The binder covers a largely helical patch on cytochrome c from Nitrospira sp., where leucines and a tyrosine lie among glutamines and charged side chains.

Target sequence: MKVGEEQWQLQECYNCHKLRGEGGKKRGPELDNIGTLLTVDEIQEKISNPKSFMAEGYEKEWQKGTMPNKFKDLMDPKEMQALAAWLGTFKNASVNTPKPIKKN

The starting design, an 88-residue minibinder: SREQRRLQRRERRIARRFLRSASPAKKAAVKRRIKRAVSESEDPELKAVKIVAYQLLVRGSTRSYPWANLSPSLLEALEAYLRRIINQ

Computed backbone of the complex, before any changes:
Amino acid sequence: MKVGEEQWQLQECYNCHKLRGEGGKKRGPELDNIGTLLTVDEIQEKISNPKSFMAEGYEKEWQKGTMPNKFKDLMDPKEMQALAAWLGTFKNASVNTPKPIKKN
Amino acid sequence: SREQRRLQRRERRIARRFLRSASPAKKAAVKRRIKRAVSESEDPELKAVKIVAYQLLVRGSTRSYPWANLSPSLLEALEAYLRRIINQ
């Protein structure tokens, strides 16, 4: 959990994603309920391959590649898994985190 | 403030010179050193300085929310840290 929260800060995820009332108002979905919508493995897949699926309402950002495809170069697998596990703990159903649109 | 912007301009120049001129081996070493320093930091303000250093020297960020919000004294600490970590 400590390593995962550090990666959130190090990788500047807050520039695009709002979490716990802090961070981006912009180009990425709010994530307070993401742990209800995706497994940890699915969160890790999205971080490592941002084009693998999109969030509802964010097709334009998905099309443009607004979430960078560089995190696999910035984080080793353990760091990325820690970030995904940390994000997987966020299950605030009172927040309308946009639903992922998964592949078939 | 004017003092914050002056310090940030100096830090931007330091980071740009490093990213332009450092070898891949030097970049990897700096990345490892900063990651260790972040992990070992217990003081929230000093940890924030090291996080900003990672953002400037490893991610190459030209804008950073934490950087924009550092006080002048923490920006001075950041500059000192950047110069030290680059020259190790």
């Amino acid at each position: 959990m400590k390593v995962g929260e550090e990666q959130w800060q190090l990788q500047e995820c807050y520039n695009c994603h709002k979490l716990r009332g802090e961070g981006g108002k912009k180009r990425g979905p709010e994530l307070d309920n993401i742990g209800t919508l995706l497994t940890v493995d699915e969160i890790q897949e999205k971080i490592s391959n941002p084009k693998s699926f999109m969030a509802e309402g964010y097709e334009k950002e998905w099309q443009k590649g607004t979430m960078p495809n560089k995190f696999k170069d910035l984080m080793d697998p353990k760091e990325m898994q820690a970030l995904a596990a940390w994000l997987g703990t966020f299950k605030n159903a009172s927040v309308n985190t946009p639903k992922p649109i998964k592949k078939n | 403030s004017r003092e914050q912007r002056r310090l940030q301009r100096r830090e931007r120049r330091i980071a740009r010179r490093f990213l332009r001129s450092a070898s891949p081996a030097k970049k990897a070493a700096v990345k490892r050193r900063i990651k260790r320093a972040v992990s070992e930091s217990e003081d929230p303000e000093l940890k924030a300085v090291k996080i900003v250093a990672y953002q400037l020297l490893v991610r190459g960020s030209t804008r950073s929310y934490p950087w924009a919000n550092l006080s002048p004294s923490l920006l001075e600490a950041l500059e000192a840290y950047l110069r030290r970590i680059i020259n190790q």

The binder meets this patch with helix 2, helix 3 and the loop that follows. Every structure and effect described here comes from computational prediction, not measurement. Each design is built on the best one so far, called the parent, and compared with it. Residues belong to the binder unless marked as the target's.

## Design 1

In helix 2, Lys35 forms a salt bridge with target Glu79, and Ser39 grazes target Lys2 and Glu6. In helix 3, Ile51 rests on target Gln9 and Leu10. Is the predicted effect of Lys35→Asn, Ser39→Asn and Ile51→His on affinity positive, negative or null?

Result: About null, so the parent stays. Asn35 hydrogen-bonds to target Gln7 and Glu79, the Asn39 backbone to target Lys2, and His51 to target Glu12. These gains may offset the lost salt bridge and lost packing against target Glu6.

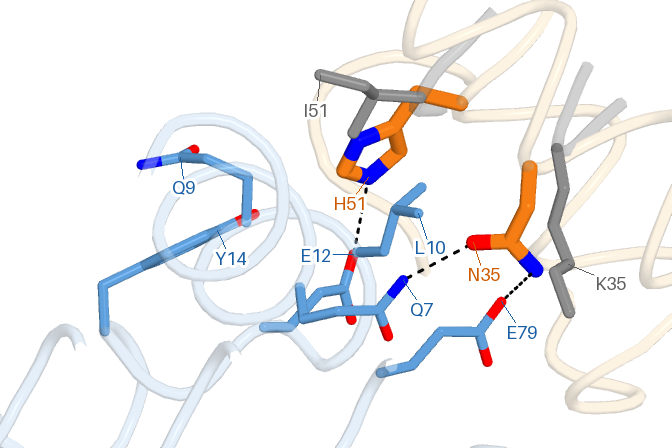
Ile51→His and Lys35→Asn near target Gln7, Leu10, Glu12 and Glu79, with old side chains gray, new ones orange and target residues blue. In every panel, a dashed line is a polar contact in that particular model; the text counts only contacts that most of the models share.

## Design 2

In helix 3, Lys47 pairs with target Glu6, while Tyr54 lies against target Leu10 and Gln11, hydrogen-bonding to the latter and to the target's Leu74 backbone. Would a Lys47→Leu, Tyr54→Leu variant be expected to lose grip?

Result: Yes, its predicted grip loosens greatly, and no reliable pose emerges. Losing the charge pair, the aromatic ring or both could be responsible.

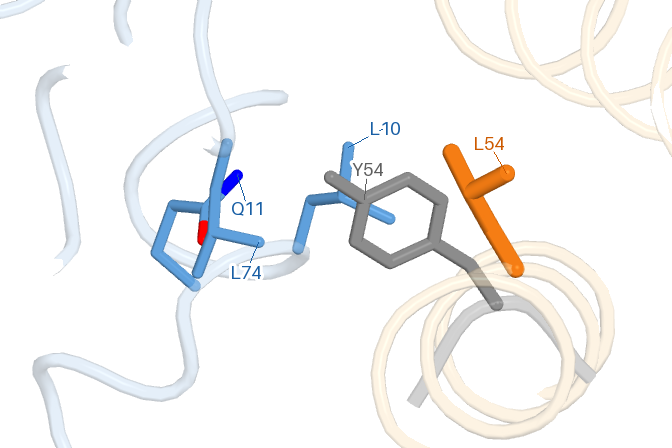
Tyr54→Leu beside target Leu10, Gln11 and Leu74.

## Design 3

Next to Tyr54, Gln55 touches target Glu12 and hydrogen-bonds to the target's Gln9 backbone and Tyr14. True or false: with Tyr54→Phe and Gln55→Leu, predicted binding is weaker than the parent's.

Result: True, it is computed to be weaker, and the pose is uncertain. Both changes remove hydrogen-bonding groups, which suggests that nonpolar bulk alone is insufficient here.

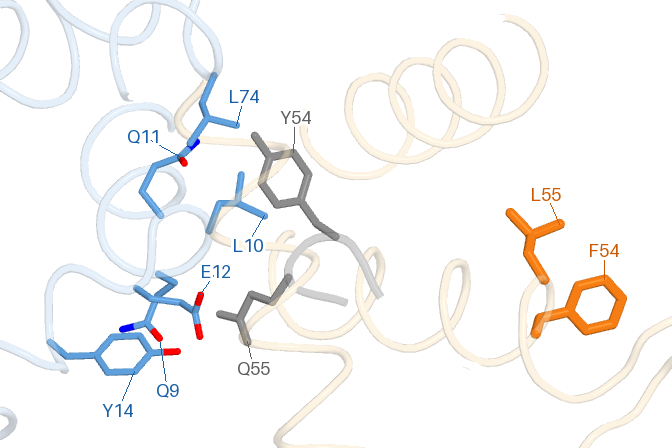
Tyr54→Phe and Gln55→Leu laid onto the parent's pose, near target Gln9, Gln11 and Tyr14.

## Design 4

The same pair reaches along the target from Gln9 to Tyr14. Is the modelled effect of Tyr54→Ser and Gln55→Arg on affinity positive, negative or null?

Result: Strongly negative, with no dependable placement of the binder. Both replacements are polar, but serine is probably too short, and arginine cannot accept hydrogen bonds as glutamine can.

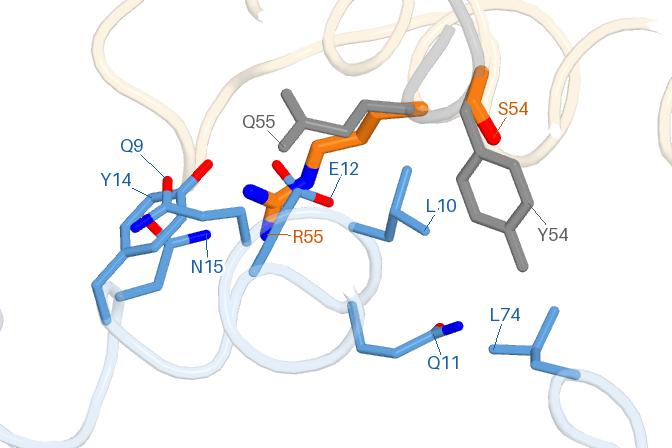
Tyr54→Ser and Gln55→Arg overlaid on the parent's pose, near target Leu10, Gln11 and Tyr14.

## Design 5

Arg59, in helix 3, lies across target Gln11, Glu12 and Leu74 and forms a salt bridge with that glutamate. Would Arg59→Gln loosen the predicted grip?

Result: Yes, it loosens. Gln59 hydrogen-bonds to the target's Gln11, Lys70 and Leu10 backbone, but these bonds apparently fail to replace arginine's packing and charge.

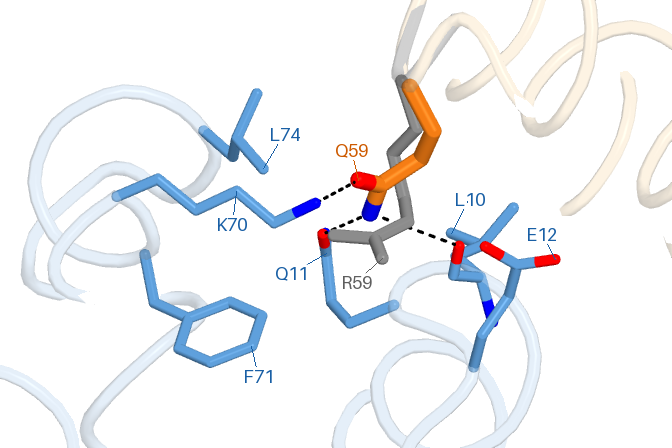
Arg59→Gln among target Gln11, Glu12, Lys70 and Leu74.

## Design 6

Gln55 links the target's Gln9 backbone and Tyr14. True or false: the Gln55→Asn variant is predicted to bind less tightly than the parent.

Result: True, by a wide margin, and its pose is unresolved. Asparagine keeps the amide but is one carbon shorter, so reach appears to matter.

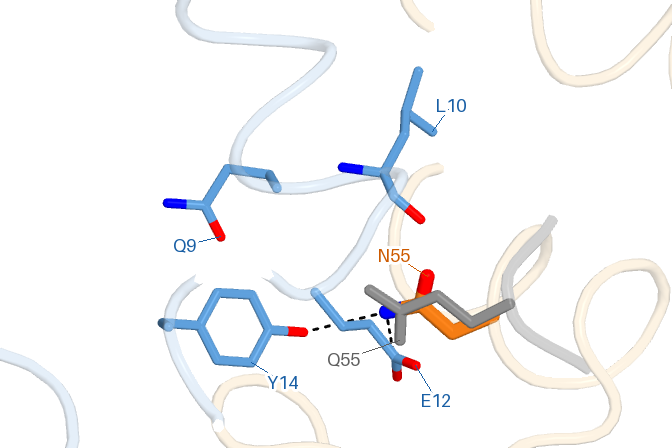
Gln55→Asn near target Gln9, Glu12 and Tyr14.

## Design 7

Val38, in helix 2, touches target Glu6, while Arg59 covers target Gln11, Glu12 and Leu74. Do Val38→Leu and Arg59→Ala raise computed affinity, lower it or leave it alone?

Result: They lower it sharply, leaving no trustworthy pose. Alanine removes most of a contacting side chain, and leucine may fit poorly at position 38, but their effects cannot be separated.

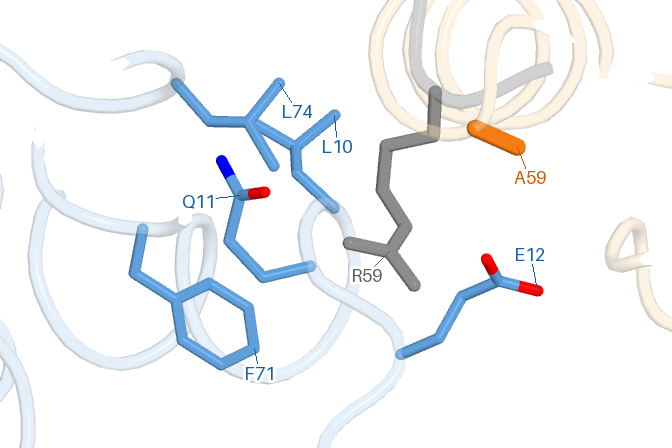
Arg59→Ala laid onto the parent's pose, beside target Gln11, Glu12 and Leu74.

## Design 8

Leu46, in helix 3, has no lasting target contact, whereas Arg59 pairs with target Glu12. Would a Leu46→Glu, Arg59→Leu variant be expected to lose grip?

Result: No, its predicted grip tightens, and it becomes the parent. Leu59 still covers target Gln11, Glu12 and Leu74, without the salt bridge, and Lys35 gains a hydrogen bond to the target's Leu74 backbone. Leucine may suit this partly nonpolar spot, though Glu46 could contribute indirectly.

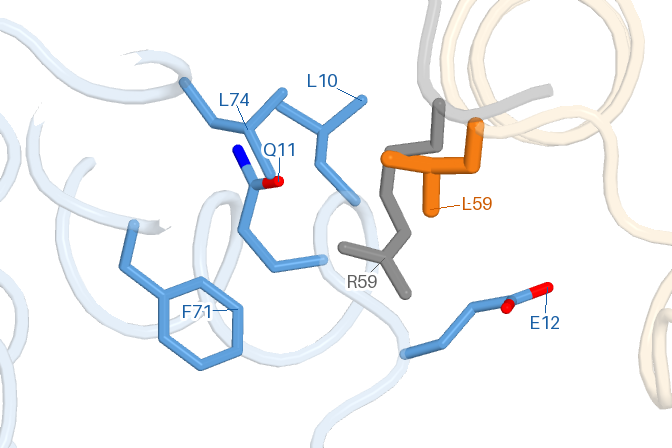
Arg59→Leu beside target Gln11, Glu12 and Leu74.

## Design 9

Val38 sits against target Glu6. True or false: Val38→Ile weakens modelled binding.

Result: True, and greatly. Ile38 meets target Leu10 instead, while Lys35 loses its bond to the target's Leu74 backbone and Tyr54 its bond to target Gln11. One extra carbon seems enough to disturb the surrounding fit.

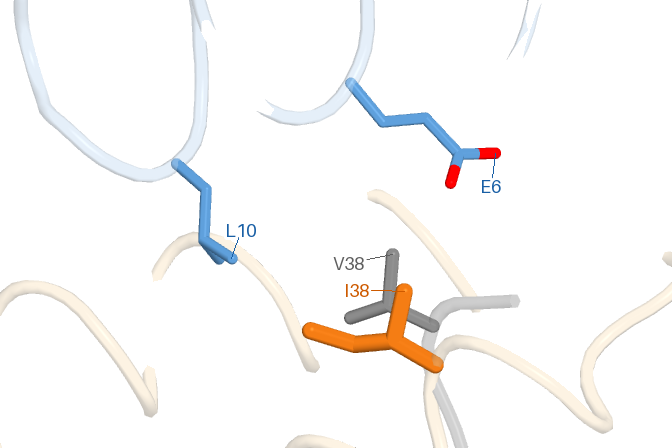
Val38→Ile with target Glu6 and Leu10.

## Design 10

Lys47 pairs with target Glu6, Tyr54 covers target Leu10 and Gln11, and Leu59 reaches target Leu74. Is the predicted effect of Lys47→Leu, Tyr54→Leu and Leu59→His on affinity positive, negative or null?

Result: Strongly negative, with no settled pose. The first two changes already fared badly together in Design 2, so little can be inferred about histidine.

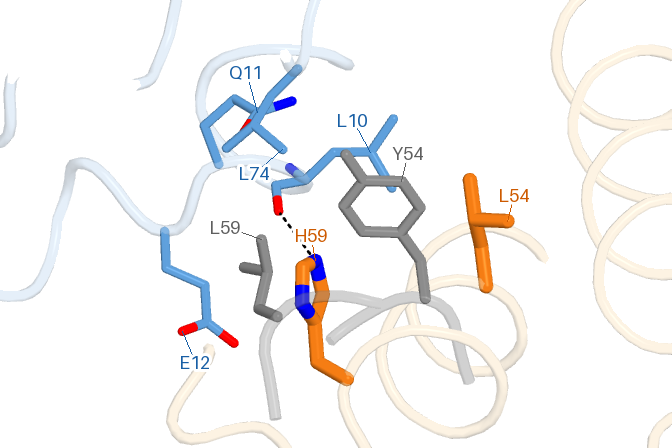
Tyr54→Leu and Leu59→His near target Leu10, Gln11, Glu12 and Leu74.

## Design 11

Gln55 hydrogen-bonds to the target's Tyr14 and Gln9 backbone, and Ser61, in the loop, to target Glu12. Would Gln55→His with Ser61→Pro loosen the computed grip?

Result: Yes, it loosens. His55 bonds to the backbone of target Gln9 and Leu10 but not to target Tyr14, and Pro61 makes no lasting contact. Either missing bond could matter, as could Ile51 slipping off target Leu10.

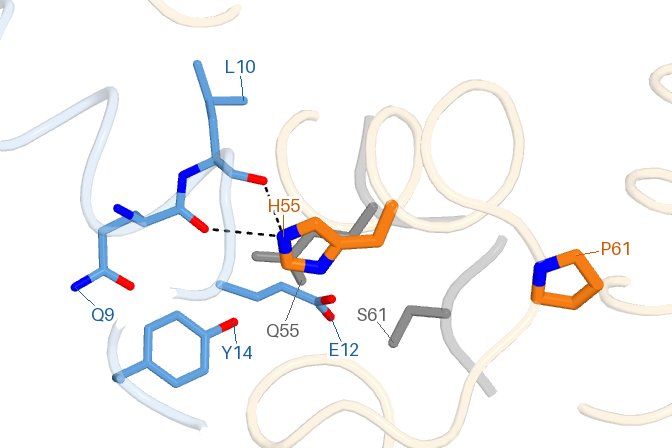
Gln55→His and Ser61→Pro near target Gln9, Leu10, Glu12 and Tyr14.

## Design 12

Lys47 forms a salt bridge with target Glu6 but also sits near the like-charged target Lys2. True or false: the Lys47→Gln variant is predicted to bind less tightly than the parent.

Result: True, far less tightly, and it cannot be placed reliably. The salt bridge probably outweighs any repulsion between the lysines.

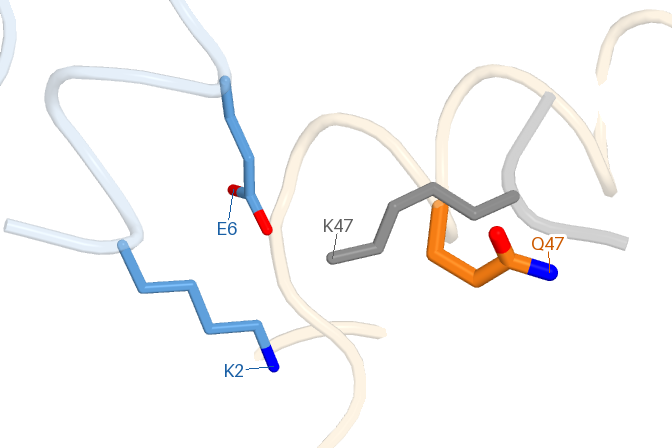
Lys47→Gln overlaid on the parent's pose, with target Lys2 and Glu6.

## Design 13

Lys31, in helix 2, hydrogen-bonds to the target's Asp73 backbone and touches target Leu74. Is the computed effect of Lys31→Met on affinity positive, negative or null?

Result: Positive, and the change is carried forward. Met31 gives up the hydrogen bond but stays against target Leu74, and the Ser39 backbone gains a bond to target Lys2. An uncharged, flexible side chain is plausibly a better neighbour for leucine.

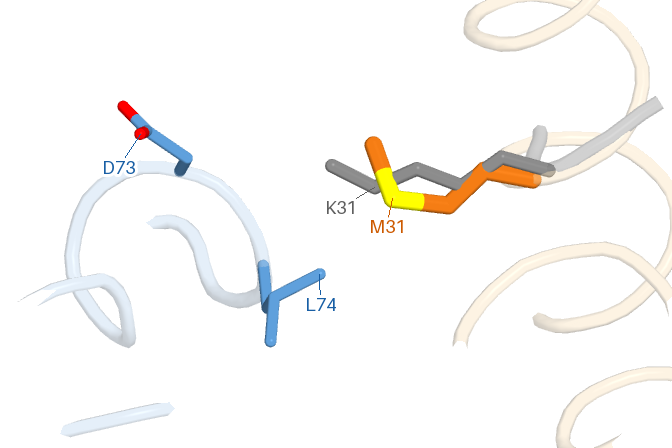
Lys31→Met beside target Asp73 and Leu74.

## Design 14

Lys35 and Lys47 pair with target Glu79 and Glu6 respectively, and Leu59 touches target Leu74. Would a variant with Lys35→His, Lys47→Asn and Leu59→Lys be expected to lose grip?

Result: Yes, its predicted grip loosens severely, and no clear pose remains. Removing both salt-bridging lysines is a likely cause, though Lys59 may add to the cost.

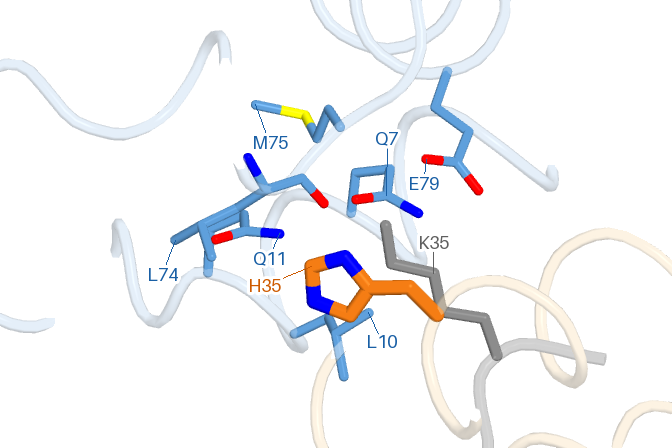
Lys35→His near target Gln7, Leu74 and Glu79.

## Design 15

Leu56 in helix 3, Trp67 in the loop and Leu82 in helix 4 have no persistent target contacts. True or false: Leu56→Gly, Trp67→Arg and Leu82→Ile together weaken modelled binding.

Result: False; predicted binding tightens, and all three enter the parent. The new residues make no persistent target contacts either, so the contacts do not explain the gain.

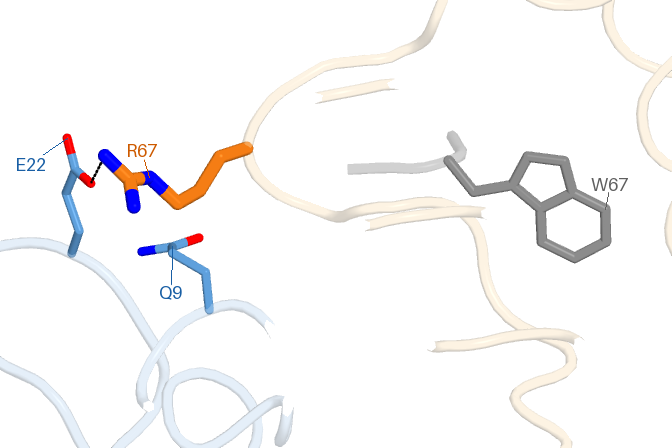
Trp67→Arg with target Gln9 and Glu22, the old binder laid onto the new pose.

## Design 16

Leu59 rests on target Gln11, Glu12 and Leu74, while Arg67 has no regular target partner. Do Leu59→Tyr and Arg67→Met raise predicted affinity, lower it or leave it alone?

Result: They lower it greatly. Tyr59 adds a hydrogen bond to target Gln11 and reaches target Lys70, but Ser39 loses its bond to target Lys2. The larger ring may shift the binder, although Met67 could also be responsible.

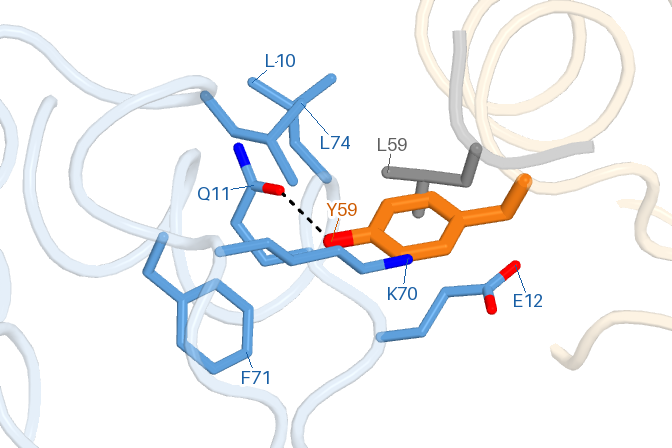
Leu59→Tyr among target Gln11, Glu12, Lys70 and Leu74.

## Design 17

Gln4, in helix 1, makes no consistent target contact, and Ser39 bonds through its backbone to target Lys2. Would Gln4→Glu with Ser39→Arg loosen the modelled grip?

Result: Yes, drastically, and the pose becomes uncertain. Arginine may crowd the interface or repel target Lys2, though an effect of Glu4 cannot be excluded.

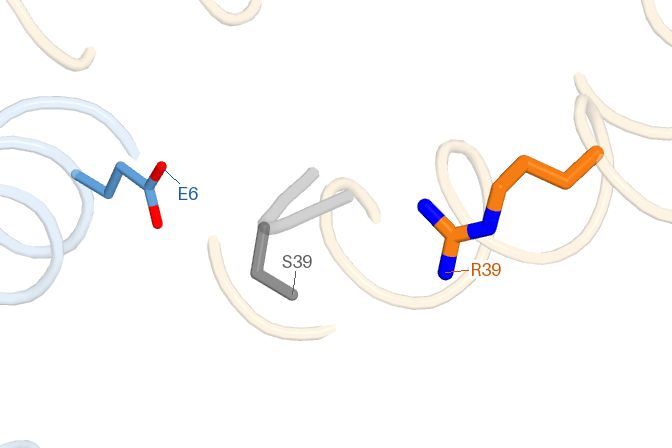
Ser39→Arg laid onto the parent's pose, beside target Glu6.

## Design 18

Leu59 spans target Gln11, Glu12 and Leu74. True or false: the Leu59→Ala variant is predicted to bind less tightly than the parent.

Result: True, much less tightly. Ala59 only brushes target Glu12, Tyr54 loses its packing against target Gln11, and Ser39 loses its bond to target Lys2. Leucine's bulk probably both fills this spot and steadies other contacts.

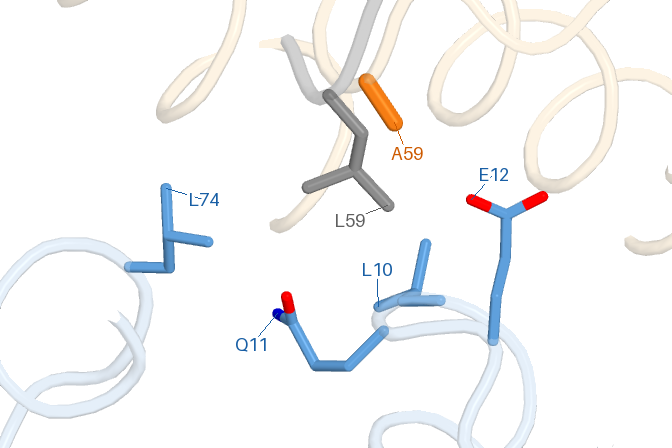
Leu59→Ala near target Gln11, Glu12 and Leu74.

## What does this target want from a binder?

Design 15 is the best overall and is predicted to bind far better than the start. It carries Lys31→Met, Leu46→Glu, Leu56→Gly, Arg59→Leu, Trp67→Arg and Leu82→Ile.

Its sequence: SREQRRLQRRERRIARRFLRSASPAKKAAVMRRIKRAVSESEDPEEKAVKIVAYQGLVLGSTRSYPRANLSPSLLEALEAYIRRIINQ

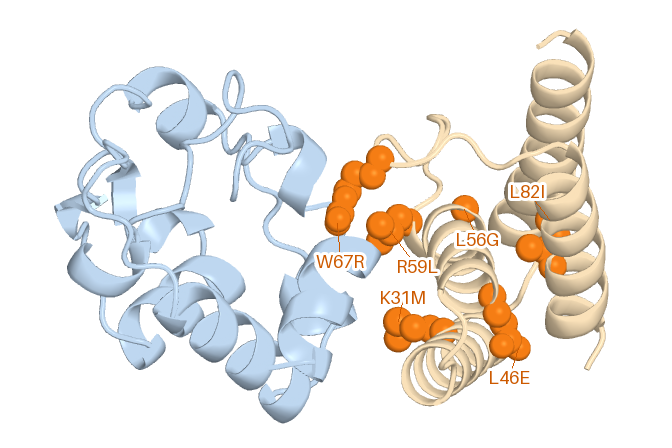
The final complex, with the target pale blue, the binder pale orange and side chains that differ from the start as orange spheres.

The predictions favor medium-sized nonpolar side chains around target Leu74, namely methionine at binder position 31 and leucine at 59, although that leucine arrived with a second change. At the centre they favor Gln55, long enough to link the target's Gln9 backbone and Tyr14. Tyr54 supplies a ring and a hydrogen bond over target Leu10 and Gln11, and every design replacing it fares worse, though none changes it alone.

On the flanks, they favor a positive Lys47 opposite target Glu6, with a compact Val38 nearby. Lys35 pairs with target Glu79 and Ile51 covers target Gln9 and Leu10, but both tolerate polar replacements in one combined design. Ser39, Ser61 and Tyr65 complete the interface at target Lys2, Glu12 and Tyr14 respectively.

The predictions argue against shortening Gln55, neutralizing Lys47, enlarging Val38, or putting alanine or glutamine at position 59. Extra hydrogen bonds do not reliably help, and a close fit of size and chemistry appears to matter more.